# Substitutions in a minibinder against a Macrococcus DUF3006 protein

The target was a DUF3006 domain-containing protein from Macrococcus, possibly just one domain of it.

Target sequence: MQQIYLFNQEGIFNGVDIVDNLTILDADGREVSVLPTNATLIKPPDGLYKAQFDGEKWIETITEEELAELNKITSSPTLKERVDVLEGAVVEIMETTL

Starting binder: SIRRIERRYRIIVRKIERLIRSVSFIIGGDVSLLERLQLIFKIKLRELRRKLRRVIRRGGSLRELIIVIRSGFREILIELIREIKRELNN

All structures and binding changes here were predicted by computer, and none was measured.

## Candidate 1: K85R

K85, on the binder's third helix, formed a salt bridge with the target's E87. Swapping in arginine left predicted binding about the same. R85 bridged to both D84 and E87 on the target, but the extra pairing apparently added little, and K85 stayed.

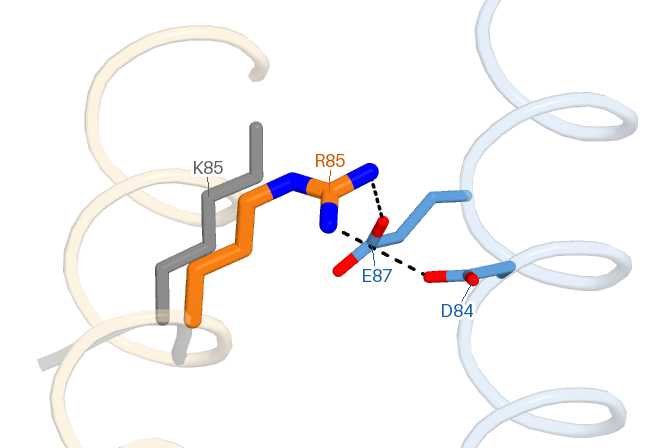
K85R near the target's D84 and E87, with the old side chain gray, the new one orange and target residues blue. Only one of the repeated predictions is pictured each time, with dashes for its possible hydrogen bonds; the text follows the consensus of the predictions, so the two can differ.

## Candidate 2: R21N/V31I

The binder's R21 hydrogen-bonded to the backbone of the target's N14. V31, on helix 2, lay against the target's F13 and made a backbone hydrogen bond with its L48. For this variant, expected binding was on par with the working design's.

N21 lost its hydrogen bond, while I31 kept valine's contacts and added packing with the target's P44, L48 and Y49. The loss and gain may have cancelled, and neither substitution was kept.

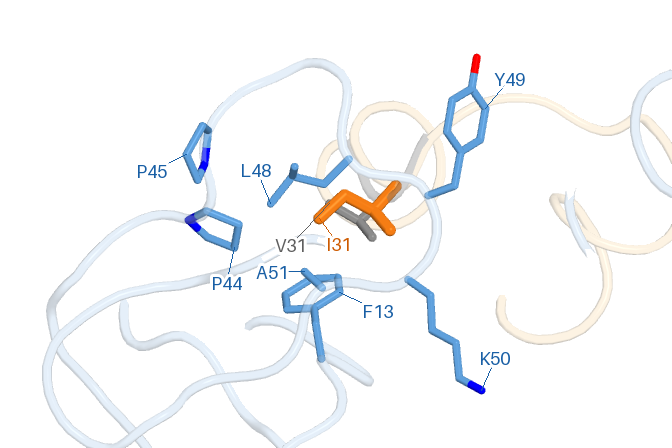
V31I among target residues including F13, P44, L48 and Y49.

## Candidate 3: I66V

I66, on helix 3, only grazed the target's terminal L98. With I66V, the binder likely ranked alongside the working design. Valine settled against L98, but this peripheral contact seemed to matter little, so I66 remained.

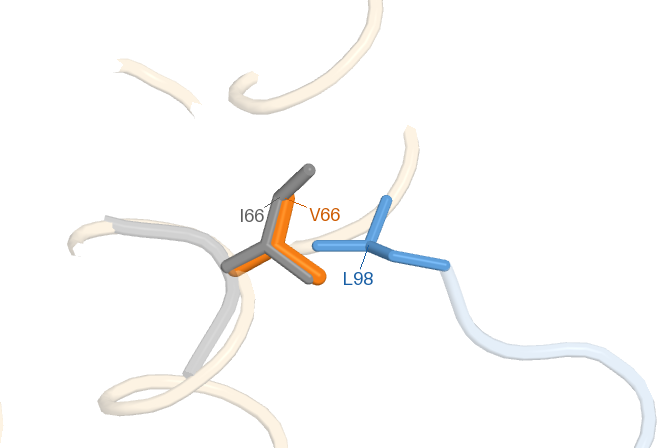
I66V beside the target's L98.

## Candidate 4: L39K

L39, on helix 2, rested on the target's strand residues Q3, V16 and I18. Putting lysine there made a much weaker binder in the prediction. No reliable bound structure emerged, probably because covering a largely hydrophobic patch with a charged group is costly. Leucine stayed.

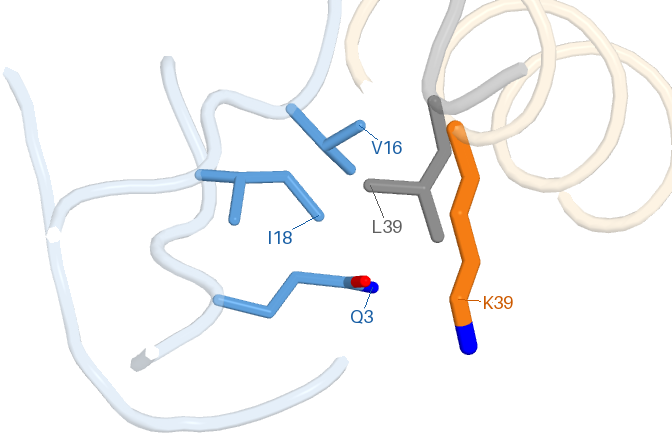
L39K with the target's Q3, V16 and I18.

## Candidate 5: R70K

R70, on helix 3, touched the target's L98 and hydrogen-bonded to its backbone. Expected binding for R70K matched the working design's. Lysine kept the packing without the hydrogen bond, suggesting that bond was dispensable. The substitution was not adopted.

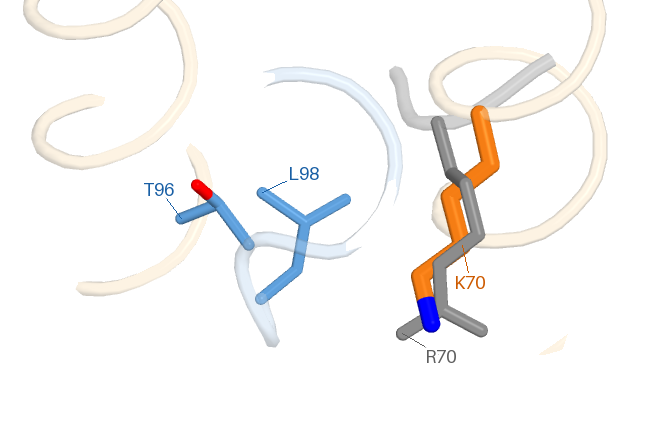
R70K near the target's T96 and L98.

## Candidate 6: G29V

G29, in the loop between helices 1 and 2, just brushed the target's Y49. With valine there, the binder was predicted to rank below the working design, and its placement became uncertain. Glycine can take backbone angles that valine resists, so the substitution may have distorted the turn. G29 was retained.

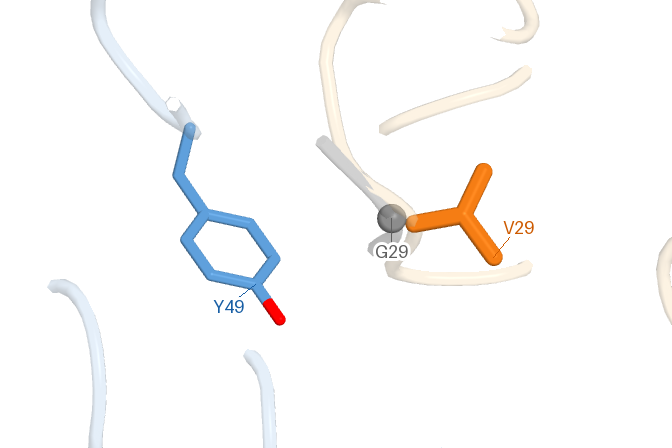
G29V beside the target's Y49.

## Candidate 7: S32K/L39I

On helix 2, S32 made slight contact with the target's D46, and L39 covered its Q3, V16 and I18. Swapping in this pair gave a far weaker predicted binder, with no dependable docking, and both were dropped.

Isoleucine is hydrophobic but branches nearer the backbone than leucine, so the patch may demand a particular shape. S32K could also have been responsible.

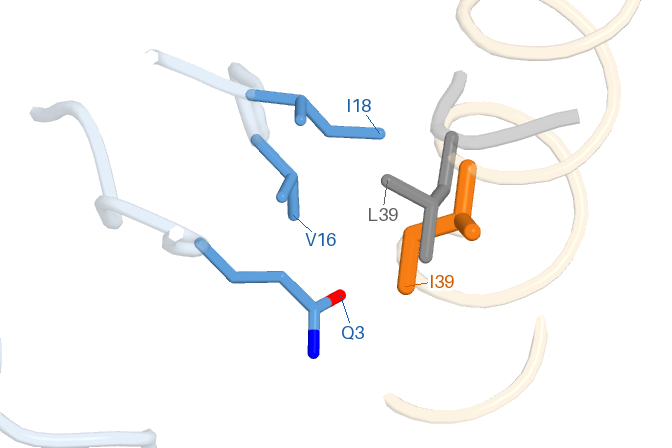
L39I with the target's Q3, V16 and I18.

## Candidate 8: K42Q/I81L

K42, on helix 2, formed a salt bridge with the target's D17, and I81, on helix 3, touched its V90. For this variant, expected binding was weaker than the working design's.

Q42 lay against the target's I18 with no salt bridge, and L81 shifted to its E87. The binder's R21 and Q38 also lost their hydrogen bonds to the target's backbone. The missing charge pair was a plausible cause, though it was not isolated. Neither substitution stayed.

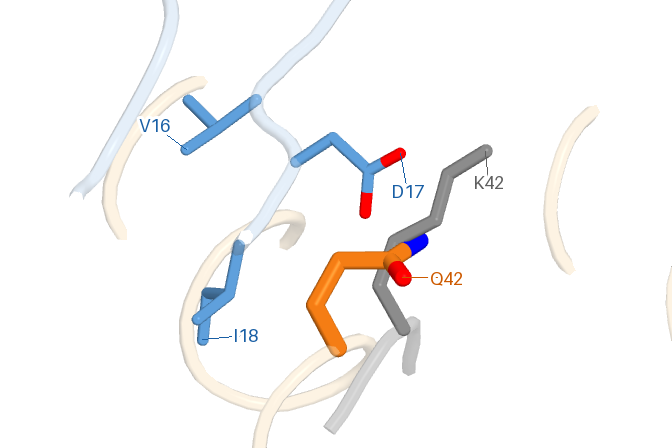
K42Q near the target's V16, D17 and I18.

## Candidate 9: R8K/I81F

R8, on helix 1, touched the target's T97 and hydrogen-bonded to its T96 backbone, while I81 met its V90. With R8K/I81F, the binder ranked above the working design in predicted binding, and took its place.

K8 kept only the T97 contact. F81 lay against the target's V83 and E87, and the binder's R70 and R74 gained salt bridges to the target's E95. The broad ring may have fitted the target helix better, but the credit belonged to the pair.

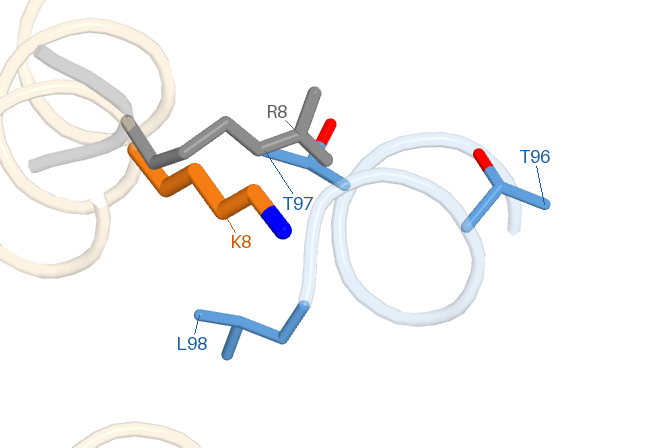
R8K near the target's T96, T97 and L98.

## Candidate 10: I26F/I43F

I26, on helix 1, touched the target's L79 and R82, and I43, on helix 2, its I18. Swapping in two phenylalanines left predicted binding essentially unchanged. Both kept their partners, and F43 also reached the target's M1. The extra bulk seemed tolerated without benefit, so the isoleucines stayed.

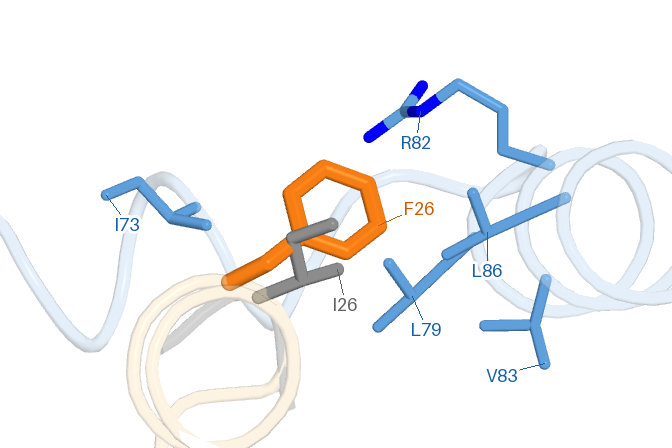
I26F among the target's I73, L79, R82, V83 and L86.

## Candidate 11: L19F/E35D

L19, on helix 1, sat against the target's L86 and V90. E35, on helix 2, lay on the target's Y5 and V16 and formed a salt bridge with its K43. For L19F/E35D, expected binding was far weaker than the working design's.

The complex could not be modelled with confidence, and both were discarded. The shorter aspartate may have struggled to cover V16 and reach K43, though this pair could not clear L19F of blame.

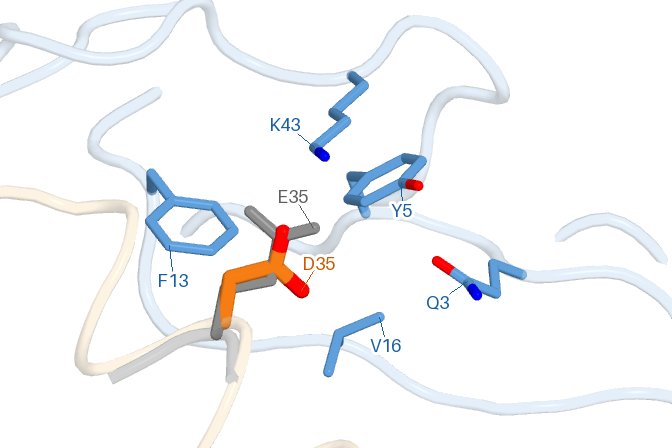
E35D among the target's Q3, Y5, F13, V16 and K43.

## Candidate 12: K85R

In the updated working design, K85 still paired with the target's E87. With arginine, the binder likely ranked level with that design. R85 again bridged to the target's D84 and E87, perhaps to little effect because water competes for surface charges. Lysine stayed.

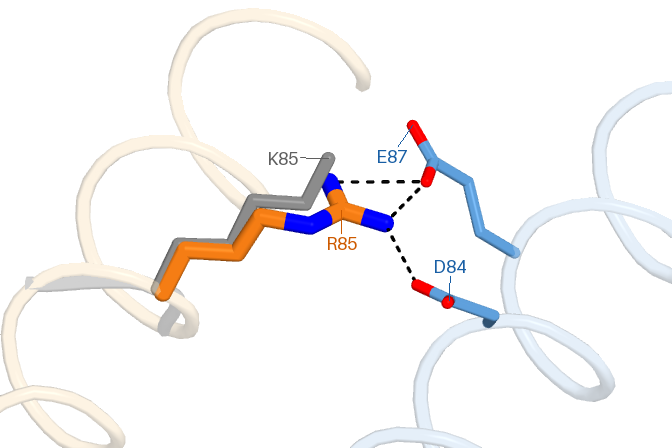
K85R with the target's D84 and E87.

## Candidate 13: I27F/L39R

I27, on helix 1, lightly touched the target's T74 and L79, while L39 covered its Q3, V16 and I18. Swapping in this pair sharply weakened predicted binding and left no trustworthy bound arrangement.

As with L39K, a charge on the hydrophobic patch was the likely problem, although F27 may have contributed. Neither was carried forward.

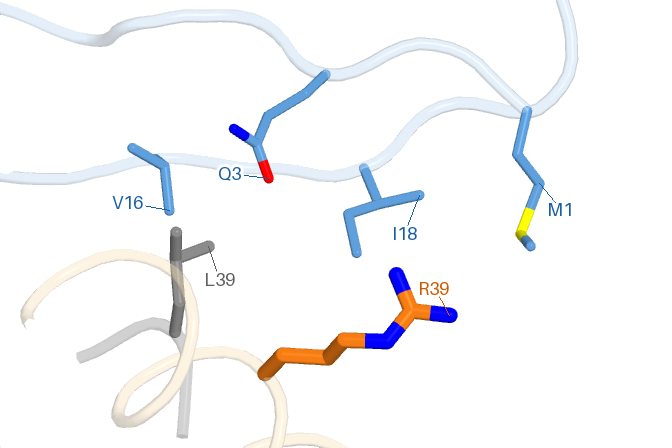
L39R near the target's M1, Q3, V16 and I18.

## Candidate 14: Q38V

Q38, on helix 2, touched the target's G15 and hydrogen-bonded to its V16 backbone. For Q38V, expected binding fell below the working design's.

Valine touched V16, but its side chain cannot hydrogen-bond, and the binder's R46 also lost its salt bridge to the target's D20. Glutamine probably helped hold the helix against this strand, and it was kept.

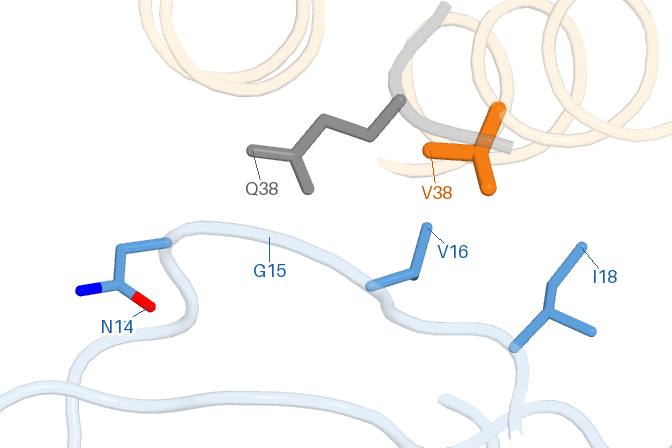
Q38V beside the target's N14, G15, V16 and I18.

## Candidate 15: E35P/R74W

E35 touched the target's Y5 and V16 and paired with its K43, while R74, on helix 3, paired with its E95. With E35P/R74W, the binder likely ranked far below the working design, and no convincing complex formed.

Both charges were gone, and proline may also have disrupted helix 2. Their shares of the damage were unknown, and both substitutions were dropped.

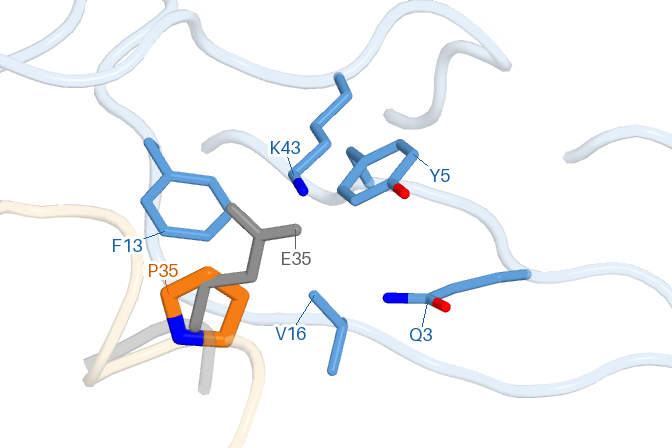
E35P among the target's Q3, Y5, F13, V16 and K43.

## Candidate 16: L19Y

L19 lay against the target's helical residues L86 and V90. Swapping in tyrosine gave a stronger predicted binder, which became the working design.

Y19 kept both partners, and the binder's I11, S22 and V23 gained contacts with the target's T97, L86 and V83, respectively. A few contacts elsewhere faded, including the binder's K85 salt bridge. The ring may have seated helix 1 more snugly. Since an aromatic fitted here, E35D became the likelier culprit in L19F/E35D.

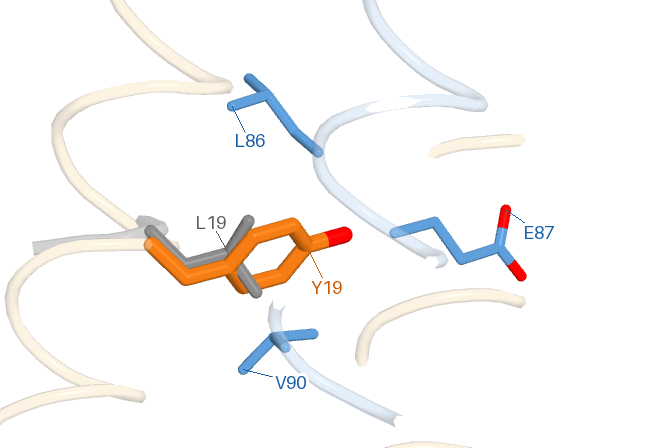
L19Y beside the target's L86, E87 and V90.

## Candidate 17: L34E/Q38V

L34, on helix 2, now only skimmed the target's F13 and N14, while Q38 touched its V16 and hydrogen-bonded to that backbone. For this variant, expected binding was much weaker than the working design's, with no reliable placement on the target.

Q38V alone had cost less in the previous working design, so a charge near the target's F13 may have compounded the loss. Neither substitution was kept.

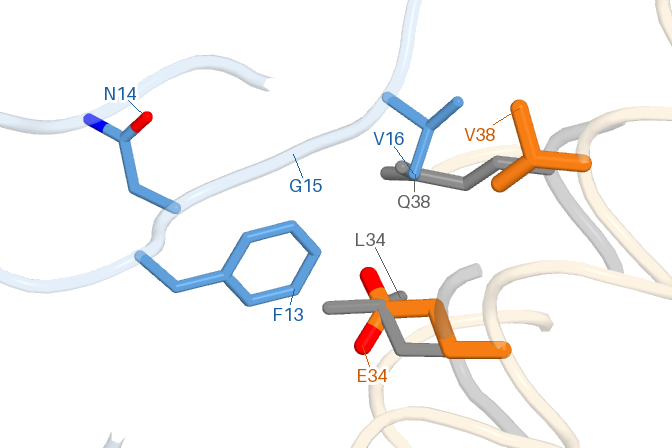
L34E/Q38V near the target's F13, N14, G15 and V16.

## Candidate 18: K85R

By now K85 had no consistent target contact. With K85R, predicted binding once more ranked alongside the working design's. Arginine restored the salt bridge to the target's E87, which again seemed to count for little, and K85 stayed.

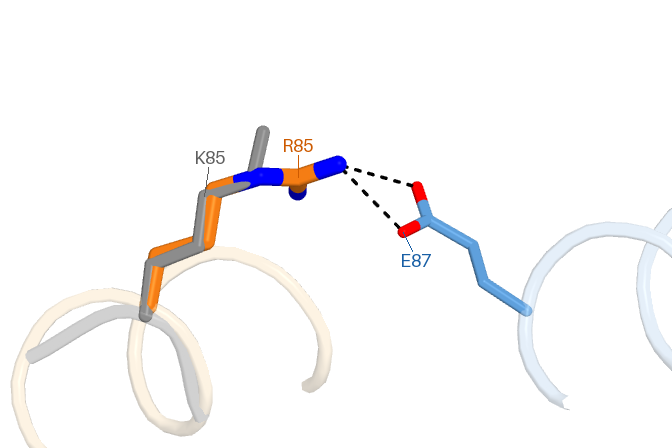
K85R beside the target's E87.

## What the predictions favored

The best design was candidate 16, carrying R8K/L19Y/I81F. It was predicted to bind far better than the starting binder, with a confidently modelled interface.

Final binder: SIRRIERKYRIIVRKIERYIRSVSFIIGGDVSLLERLQLIFKIKLRELRRKLRRVIRRGGSLRELIIVIRSGFREILIELFREIKRELNN

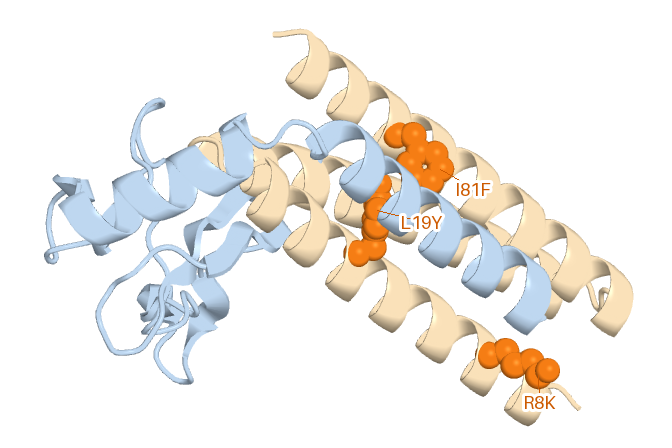
The final complex, with the target pale blue, the binder pale orange and side chains that differ from the start as orange spheres.

Along the target's C-terminal helix, the predictions favored broad hydrophobic coverage by binder helices 1 and 3. The binder's Y19 covered the target's L86 and V90, and F81, which arrived together with K8, ended up on its E87, V90 and V91. The binder's I12, I26 and L77 extended that surface. Extra bulk at binder positions 26 and 43 brought no predicted gain, nor did exchanging lysine and arginine at 70 or 85.

On the target's strands, the predictions favored keeping helix 2's chemistry: leucine at binder position 39 over the target's V16 and I18, and a hydrogen-bonding glutamine at 38. Evidence from paired substitutions also supported glutamate at 35 for the target's K43 and lysine at 42 for its D17. The clearest things to avoid were a positive charge at binder position 39 and valine at 38 or in place of the loop's G29, and, less certainly, isoleucine at 39, a charge at 34, and aspartate or proline at 35.